The binder covered a largely helical surface of the phage gp6-like head-tail connector protein, where a stretch of nonpolar side chains was bordered by polar residues and short loops. It was a 71-residue minibinder that met this surface with two helices.

Target sequence: MSENMLEIVKKALLIPVTENYADEELLIHIASCRQLLITTGVPREVAESNSDPLVKALIIIFVKTNFGFKSDGTVRELPKSFDVLLRQLCLVPLASEVHGAPHE

Starting binder sequence: NNMTWAEKARRKAEIYRFYGGLMAAYALQMWDYEVAQGKYAKKPSKKVFDWYTDKIDGLVKRMQKEIAEVD

Backbone model:
Amino acid sequence: MSENMLEIVKKALLIPVTENYADEELLIHIASCRQLLITTGVPREVAESNSDPLVKALIIIFVKTNFGFKSDGTVRELPKSFDVLLRQLCLVPLASEVHGAPHE
Amino acid sequence: NNMTWAEKARRKAEIYRFYGGLMAAYALQMWDYEVAQGKYAKKPSKKVFDWYTDKIDGLVKRMQKEIAEVD
Repeated sequence: MSENMLEIVKKALLIPVTENYADEELLIHIASCRQLLITTGVPREVAESNSDPLVKALIIIFVKTNFGFKSDGTVRELPKSFDVLLRQLCLVPLASEVHGAPHE
Repeated sequence: NNMTWAEKARRKAEIYRFYGGLMAAYALQMWDYEVAQGKYAKKPSKKVFDWYTDKIDGLVKRMQKEIAEVD
């Protein structure tokens, strides 16, 4: 059973699925993170996954870093944990192979 | 070797999901450490980051080896 990314992120933030006060902001951050992955070199097919464990963790870290009213106009440095994981996703071609694997 | 191409692909996907999950867990712990340091206005330790990075790198190497052995 697949969950959508919004539900995954809400669980990570301890927001009940029935609480929708943050949904619009969370969706913006999710989309921003996916676009950052694509821009950095992650294939779109992988970056748009809801089930890839690396993509899920990257989005969770991104949202946890940026969520809330800490938008004071300053650019926040992405955490080192994000950089380490993103580098692995970009440099290991395995993710692409796995996502395209079964032809039957 | 009596596995079909599709069976090999499924085993590779299972290996990737397993190791990817472990890598994700370490990255989330690393994030928790970063947040904890910032809460106390401390700069995160390079040794701690290197420990996490080495763990993740090791998982990638083991994953790649196991995937190669499916073929």

At the start, the binder's first helix lay across target residues Leu54, Ile61 and Leu85 and reached the segment from Pro79 to Ser81, while its second helix ran past the target's Val84, Gln88 and Leu94. Each candidate was made from the working design, meaning the best-ranked sequence up to that point, and compared with it. All structures and binding effects were computed, and none was measured in an experiment.

The first candidate combined Q64H and I67T in the second helix. Binder Gln64 had grazed target Val92 and Leu94, and binder Ile67 had rested against Leu94. Predicted binding was much weaker. The candidate could not be placed reliably on the target, so its contacts offered no explanation, although a smaller, more polar threonine may have covered Leu94 poorly.

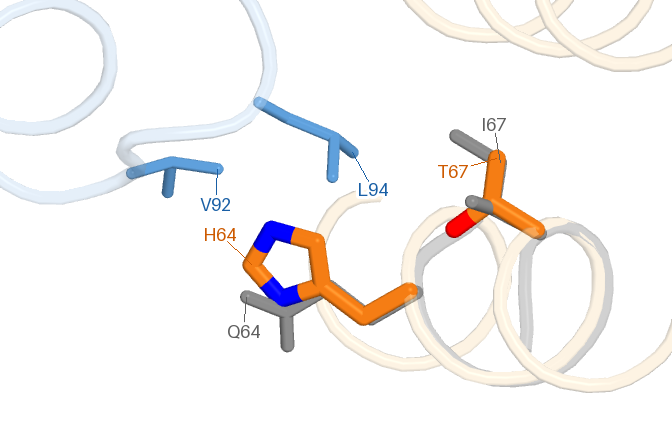
I67T and Q64H overlaid on the earlier pose near target Val92 and Leu94, with old side chains in gray, new ones in orange and target residues in blue. Each close-up shows one of several predicted models, with close polar atoms joined by dashes; the text counts only contacts that most of the models share.

D57N replaced a second-helix aspartate that was hydrogen-bonded to target Gln88. Predicted binding was essentially unchanged, and the binder kept Asp57. Asparagine also bonded to Gln88, which suggested that this contact did not require a negative charge.

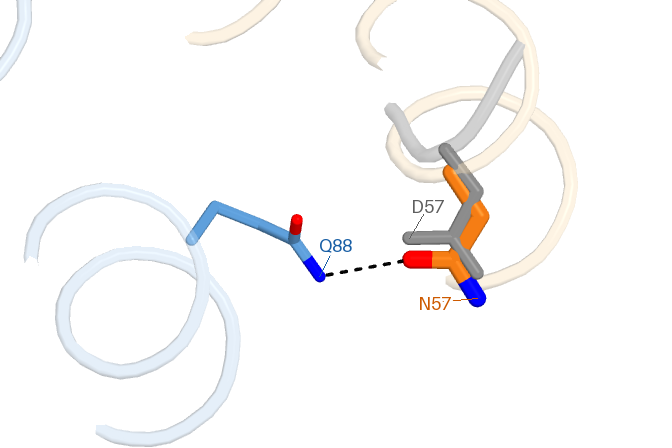
D57N beside target Gln88.

Y16H and W31G altered two aromatic residues of the first helix. Binder Tyr16 had hydrogen-bonded to target Asp52 and lain against Leu54, Ala95 and Val98, while binder Trp31 had sat among target Ile61, Lys64 and Pro79 and bonded to Thr65. The pair was expected to reduce affinity sharply, and no dependable complex emerged. Both replacements removed packing surface, and glycine also tends to destabilize helices, so either could have been responsible.

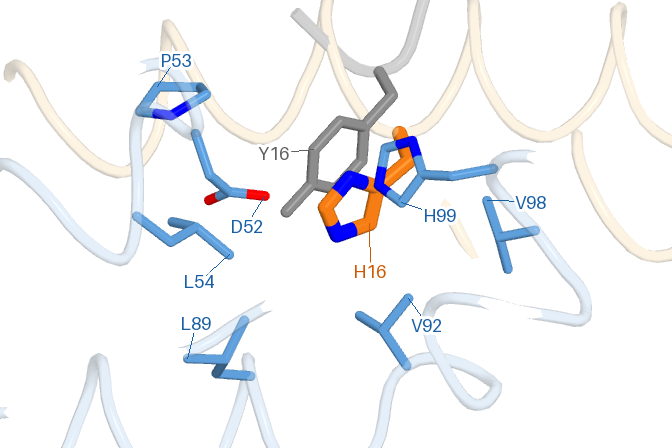
Y16H with target residues including Asp52, Leu54, Val92 and Val98.

E34D shortened a first-helix glutamate that lay against target Pro79 and Lys80 and formed hydrogen bonds with the backbone of Lys80 and Ser81 and with the Ser81 side chain. This replacement was predicted to weaken binding greatly, leaving the binder's position uncertain. Because the charge was preserved, the likely cause was reach: aspartate, one methylene shorter, may have been unable to bring its carboxylate to the backbone at the start of the target helix.

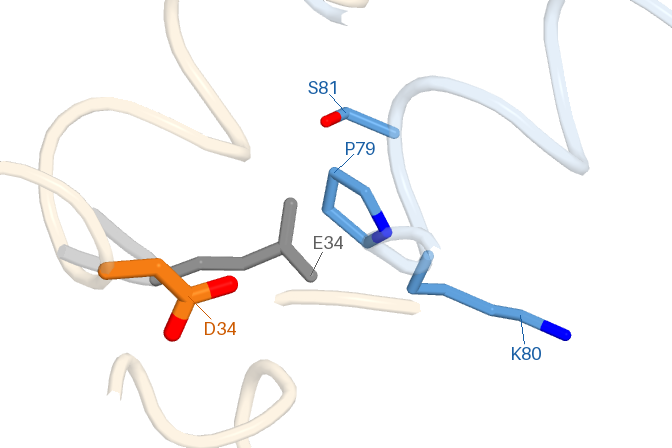
E34D superimposed on the earlier pose beside target Pro79, Lys80 and Ser81.

M63F and I67F introduced two rings into the second helix, where Met63 had lightly contacted target Val92 and Leu94 and Ile67 had leaned on the latter. The candidate was far inferior by the score and had no well-defined binding mode. The neighboring target residues were nonpolar, but two rigid rings may have been too bulky to fit against them.

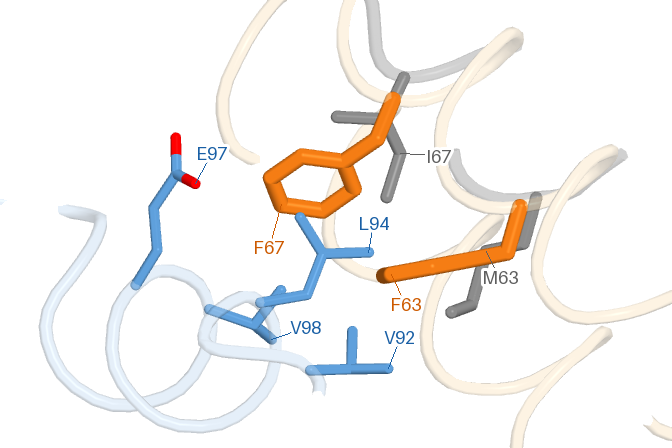
M63F and I67F on the earlier pose, with target Val92, Leu94, Glu97 and Val98.

A6V and A24R enlarged two alanines of the first helix. Binder Ala6 had no consistent target contact, whereas Ala24 just reached target Pro53, Leu54 and Ala57. Together the replacements were predicted to diminish binding severely, and no reliable contacts could be assigned. A long, charged arginine facing a close nonpolar surface was the more plausible cause, although it was not tried alone.

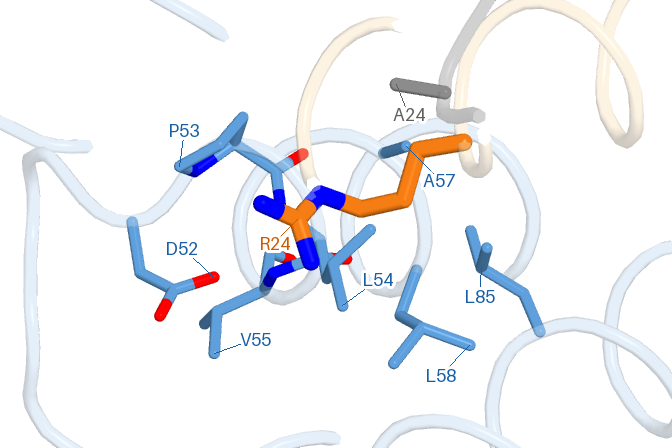
A24R overlaid on the earlier pose, with target residues including Pro53, Leu54 and Ala57.

W31F exchanged the first-helix tryptophan that contacted target Ile61, Lys64 and Pro79 and hydrogen-bonded to Thr65. Predicted binding was much stronger, and this candidate became the working design. Binder Phe31 kept the same packing partners without the hydrogen bond. The smaller, wholly nonpolar ring probably fitted the site better, enough to outweigh any benefit from the bond to Thr65.

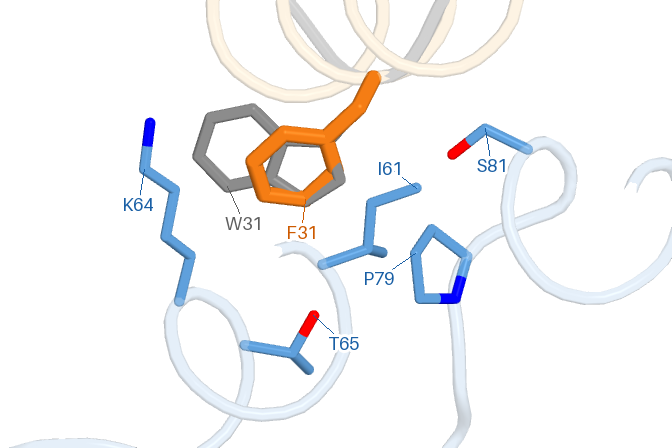
W31F among target Ile61, Lys64, Thr65, Pro79 and Ser81.

W5P and D57V changed one residue in each helix. In the working design, binder Trp5 only brushed target Pro102, while binder Asp57 formed a salt bridge with target Arg87 and a hydrogen bond with Gln88. The pair was expected to enhance affinity, and both replacements were carried forward. Pro5 made no lasting target contact, and Val57 only skimmed Gln88. Elsewhere, binder Lys12 gained a salt bridge to target Glu97 and binder Gln64 settled against target Leu94, while binder Ile56 lost contact with Gln88. The contacts at the replaced positions did not explain the improvement, which may have reflected a small shift in how the binder sat.

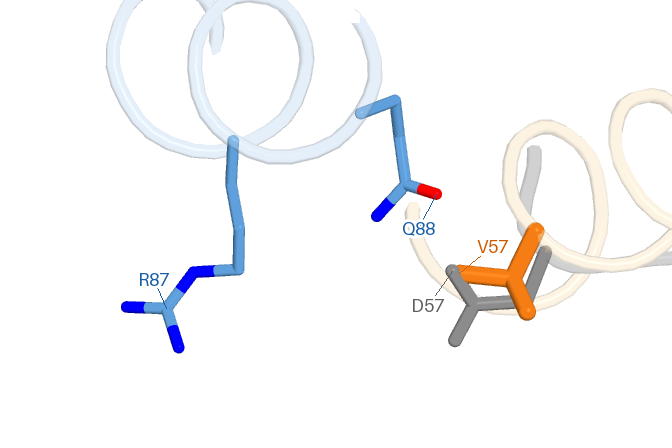
D57V beside target Arg87 and Gln88.

K12H and R17M replaced two basic residues of the first helix: Lys12, which was paired with target Glu97, and Arg17, which marginally contacted target Pro53. The candidate was expected to reduce affinity substantially and yielded no trustworthy placement. Histidine, being shorter and mostly uncharged, would probably not have sustained the salt bridge, but a contribution from R17M could not be excluded.

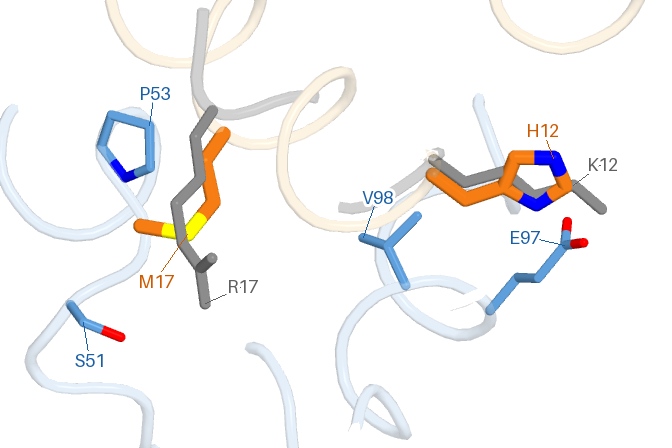
K12H and R17M on the earlier pose, with target Ser51, Pro53, Glu97 and Val98.

F49L and V60N lay in the second helix, where Phe49 had rested on target Lys80 and Val60 on target Gln88. This combination was predicted to strengthen binding and became the working design. Binder Leu49 kept the Lys80 contact, and binder Asn60 stayed against Gln88 while hydrogen-bonding to both its side chain and its backbone. Binder Tyr16 traded target Ala95 for Val92, binder Leu28 gained target Ala57, and binder Gln64 exchanged its contact with target Leu94 for a hydrogen bond to the Leu91 backbone. Giving Gln88 a polar partner was a plausible source of the gain, although neither replacement was isolated.

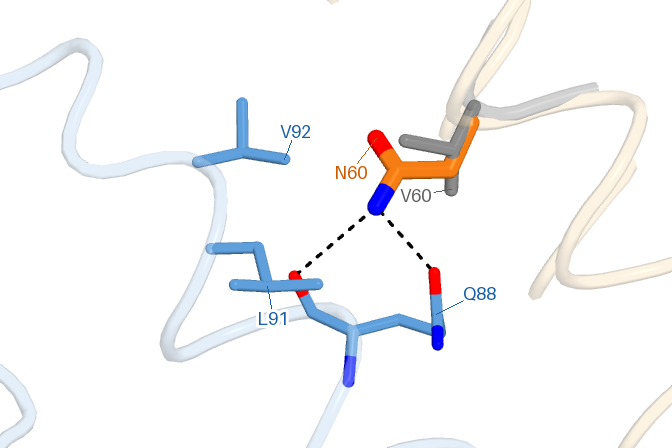
V60N with target Gln88, Leu91 and Val92.

E34T and V57L were then combined. Binder Glu34 still held its contacts with target Pro79, Lys80 and Ser81, and binder Val57 lay at the edge of target Gln88. Predicted binding was far weaker, with no settled arrangement of the two chains. Threonine lacked both the length and the charge of glutamate, making it the likelier cause in light of E34D.

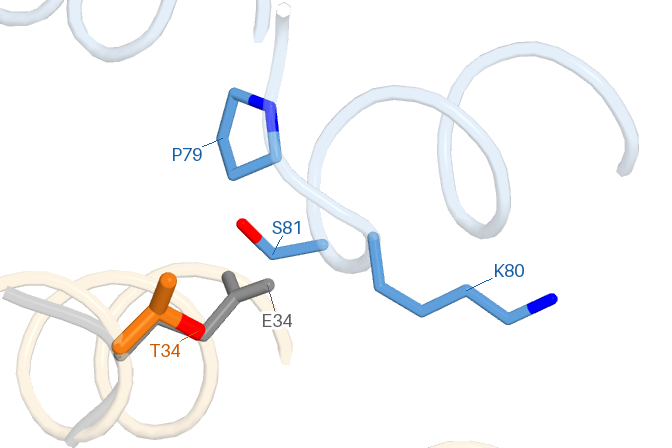
E34T overlaid on the earlier pose near target Pro79, Lys80 and Ser81.

E34W alone put a large aromatic residue in place of the glutamate bonded to target Lys80 and Ser81. By the score it was greatly inferior, and the complex could not be modeled with confidence. Tryptophan had ample size but no side-chain oxygen to accept hydrogen bonds, so bulk apparently could not substitute for the carboxylate.

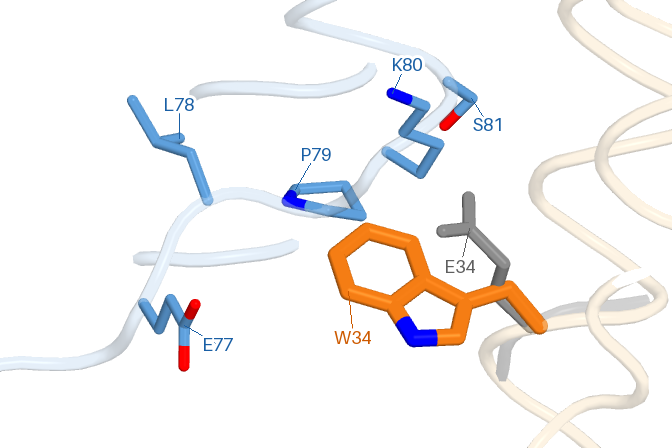
E34W on the earlier pose, with target residues Glu77 through Ser81.

L28V and E34Y both fell in the first helix. Binder Leu28 had covered target Ala57, Ile60 and Ile61, and binder Glu34 had engaged target Pro79 through Ser81. The pair was predicted to diminish binding markedly and gave no credible binding geometry. The tyrosine hydroxyl was probably a poor stand-in for a carboxylate, and the shorter valine may also have loosened the nonpolar packing.

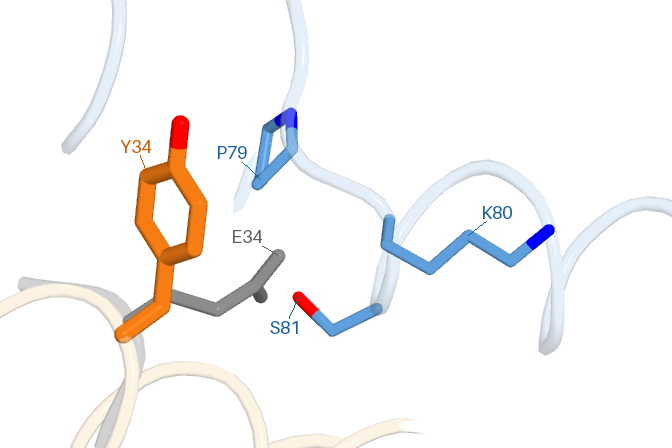
E34Y superimposed on the earlier pose beside target Pro79, Lys80 and Ser81.

N60Q lengthened the second-helix amide that lay against target Gln88 and bonded to its side chain and backbone. Expected affinity stayed about level, so the working design retained Asn60. Glutamine preserved the hydrogen bonding but not the packing, while binder Ile56 regained contact with Gln88. The position appeared to accept an amide of either length.

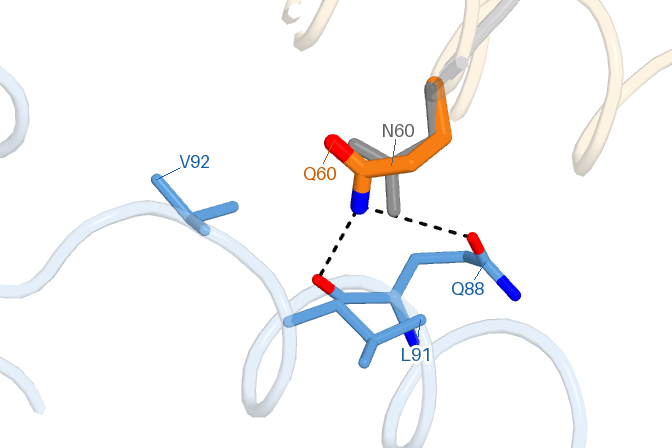
N60Q with target Gln88, Leu91 and Val92.

A27L enlarged a first-helix alanine that sat against target Leu85. The replacement was predicted to weaken binding by a wide margin. Binder Leu27 reached target Ile61 and Ser81 as well as Leu85, and binder Ala24 gained contact with target Pro53. However, binder Tyr16 lost target Val92, and binder Asn60 lost its bond to the backbone of target Gln88. The larger side chain probably acted as a wedge, adding local contacts while disturbing the fit farther along the interface.

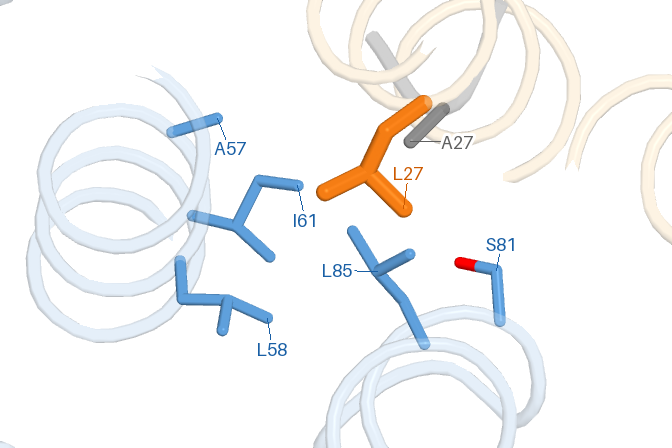
A27L among target Ala57, Leu58, Ile61, Ser81 and Leu85.

G20S added a small side chain to the first helix, where glycine had scarcely reached target Pro53 and Leu54. Predicted binding was comparable, and the replacement was not carried forward. Binder Ser20 nestled against both residues, and binder Ala24 and Val57 gained contacts with target Pro53 and Gln88, respectively. There seemed to be room for serine, but the extra contacts brought no evident advantage.

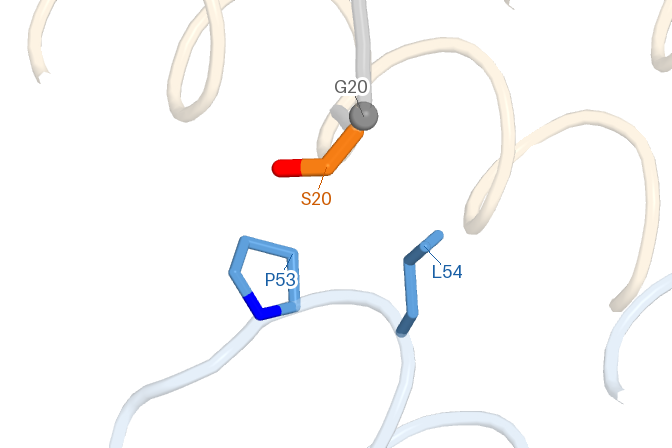
G20S beside target Pro53 and Leu54.

L28F and E34F placed phenylalanine at two first-helix positions, replacing the leucine on target Ala57, Ile60 and Ile61 and the glutamate bonded to target Lys80 and Ser81. The candidate was expected to reduce affinity greatly, and its position on the target was unresolved. Phenylalanine could not supply the glutamate's hydrogen bonds, which may have been enough to account for the result, so the effect of L28F remained unknown.

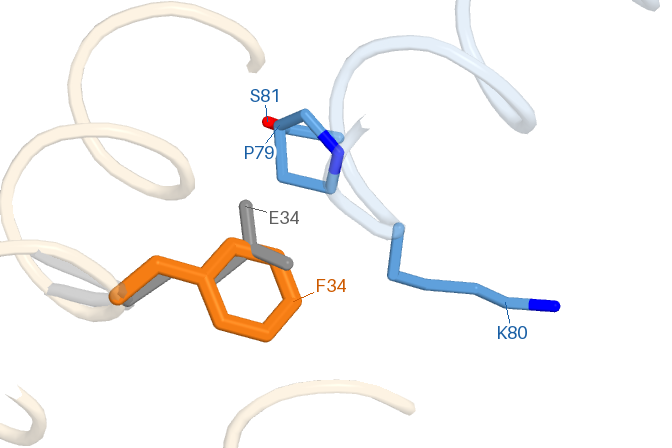
E34F overlaid on the earlier pose near target Pro79, Lys80 and Ser81.

The best design overall was the candidate that introduced F49L and V60N, and it also carried W31F, W5P and D57V. Its predicted binding was much stronger than that of the starting design, and its interface was modeled with confidence.

Final binder sequence: NNMTPAEKARRKAEIYRFYGGLMAAYALQMFDYEVAQGKYAKKPSKKVLDWYTDKIVGLNKRMQKEIAEVD

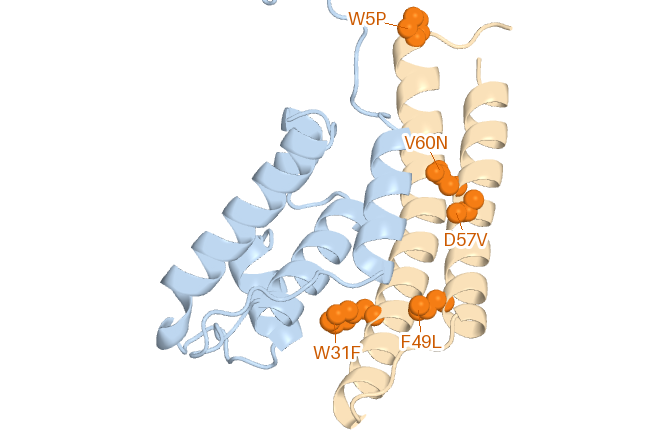
The whole final complex, with the target in pale blue, the binder in pale orange and the side chains that differ from the start as orange spheres.

Taken together, the predictions favored a first helix with a closely fitted nonpolar face between two hydrogen-bonding residues. At one end, binder Glu34 bonded to target Lys80 and Ser81 and appeared to need both its carboxylate and its length, since every candidate that altered it fared far worse. At the other, binder Tyr16 bonded to target Asp52 and lay against Leu54, Val92 and Leu94. Between them, phenylalanine was preferred to tryptophan at binder position 31, facing target Ile61, Lys64 and Pro79, and alanine was preferred to leucine at position 27, facing target Leu85. Binder Met23, Leu28 and Met30 completed this face.

On the second helix, the predictions favored designs with an amide at position 60 to pair with target Gln88, alongside binder Leu49 on target Lys80, binder Thr53 and Ile56 on target Val84, binder Met63 on target Val92, and binder Gln64 bonded to the backbone of target Leu91. No charge was needed at binder position 57. The clearest changes to avoid were replacing Glu34 and adding bulk at position 27. With less certainty, because the evidence came from paired replacements, the predictions also disfavored a large charged residue at binder position 24, smaller side chains at 16 and 31, loss of the basic residues at 12 and 17, phenylalanines at 63 and 67, and histidine at 64 together with threonine at 67.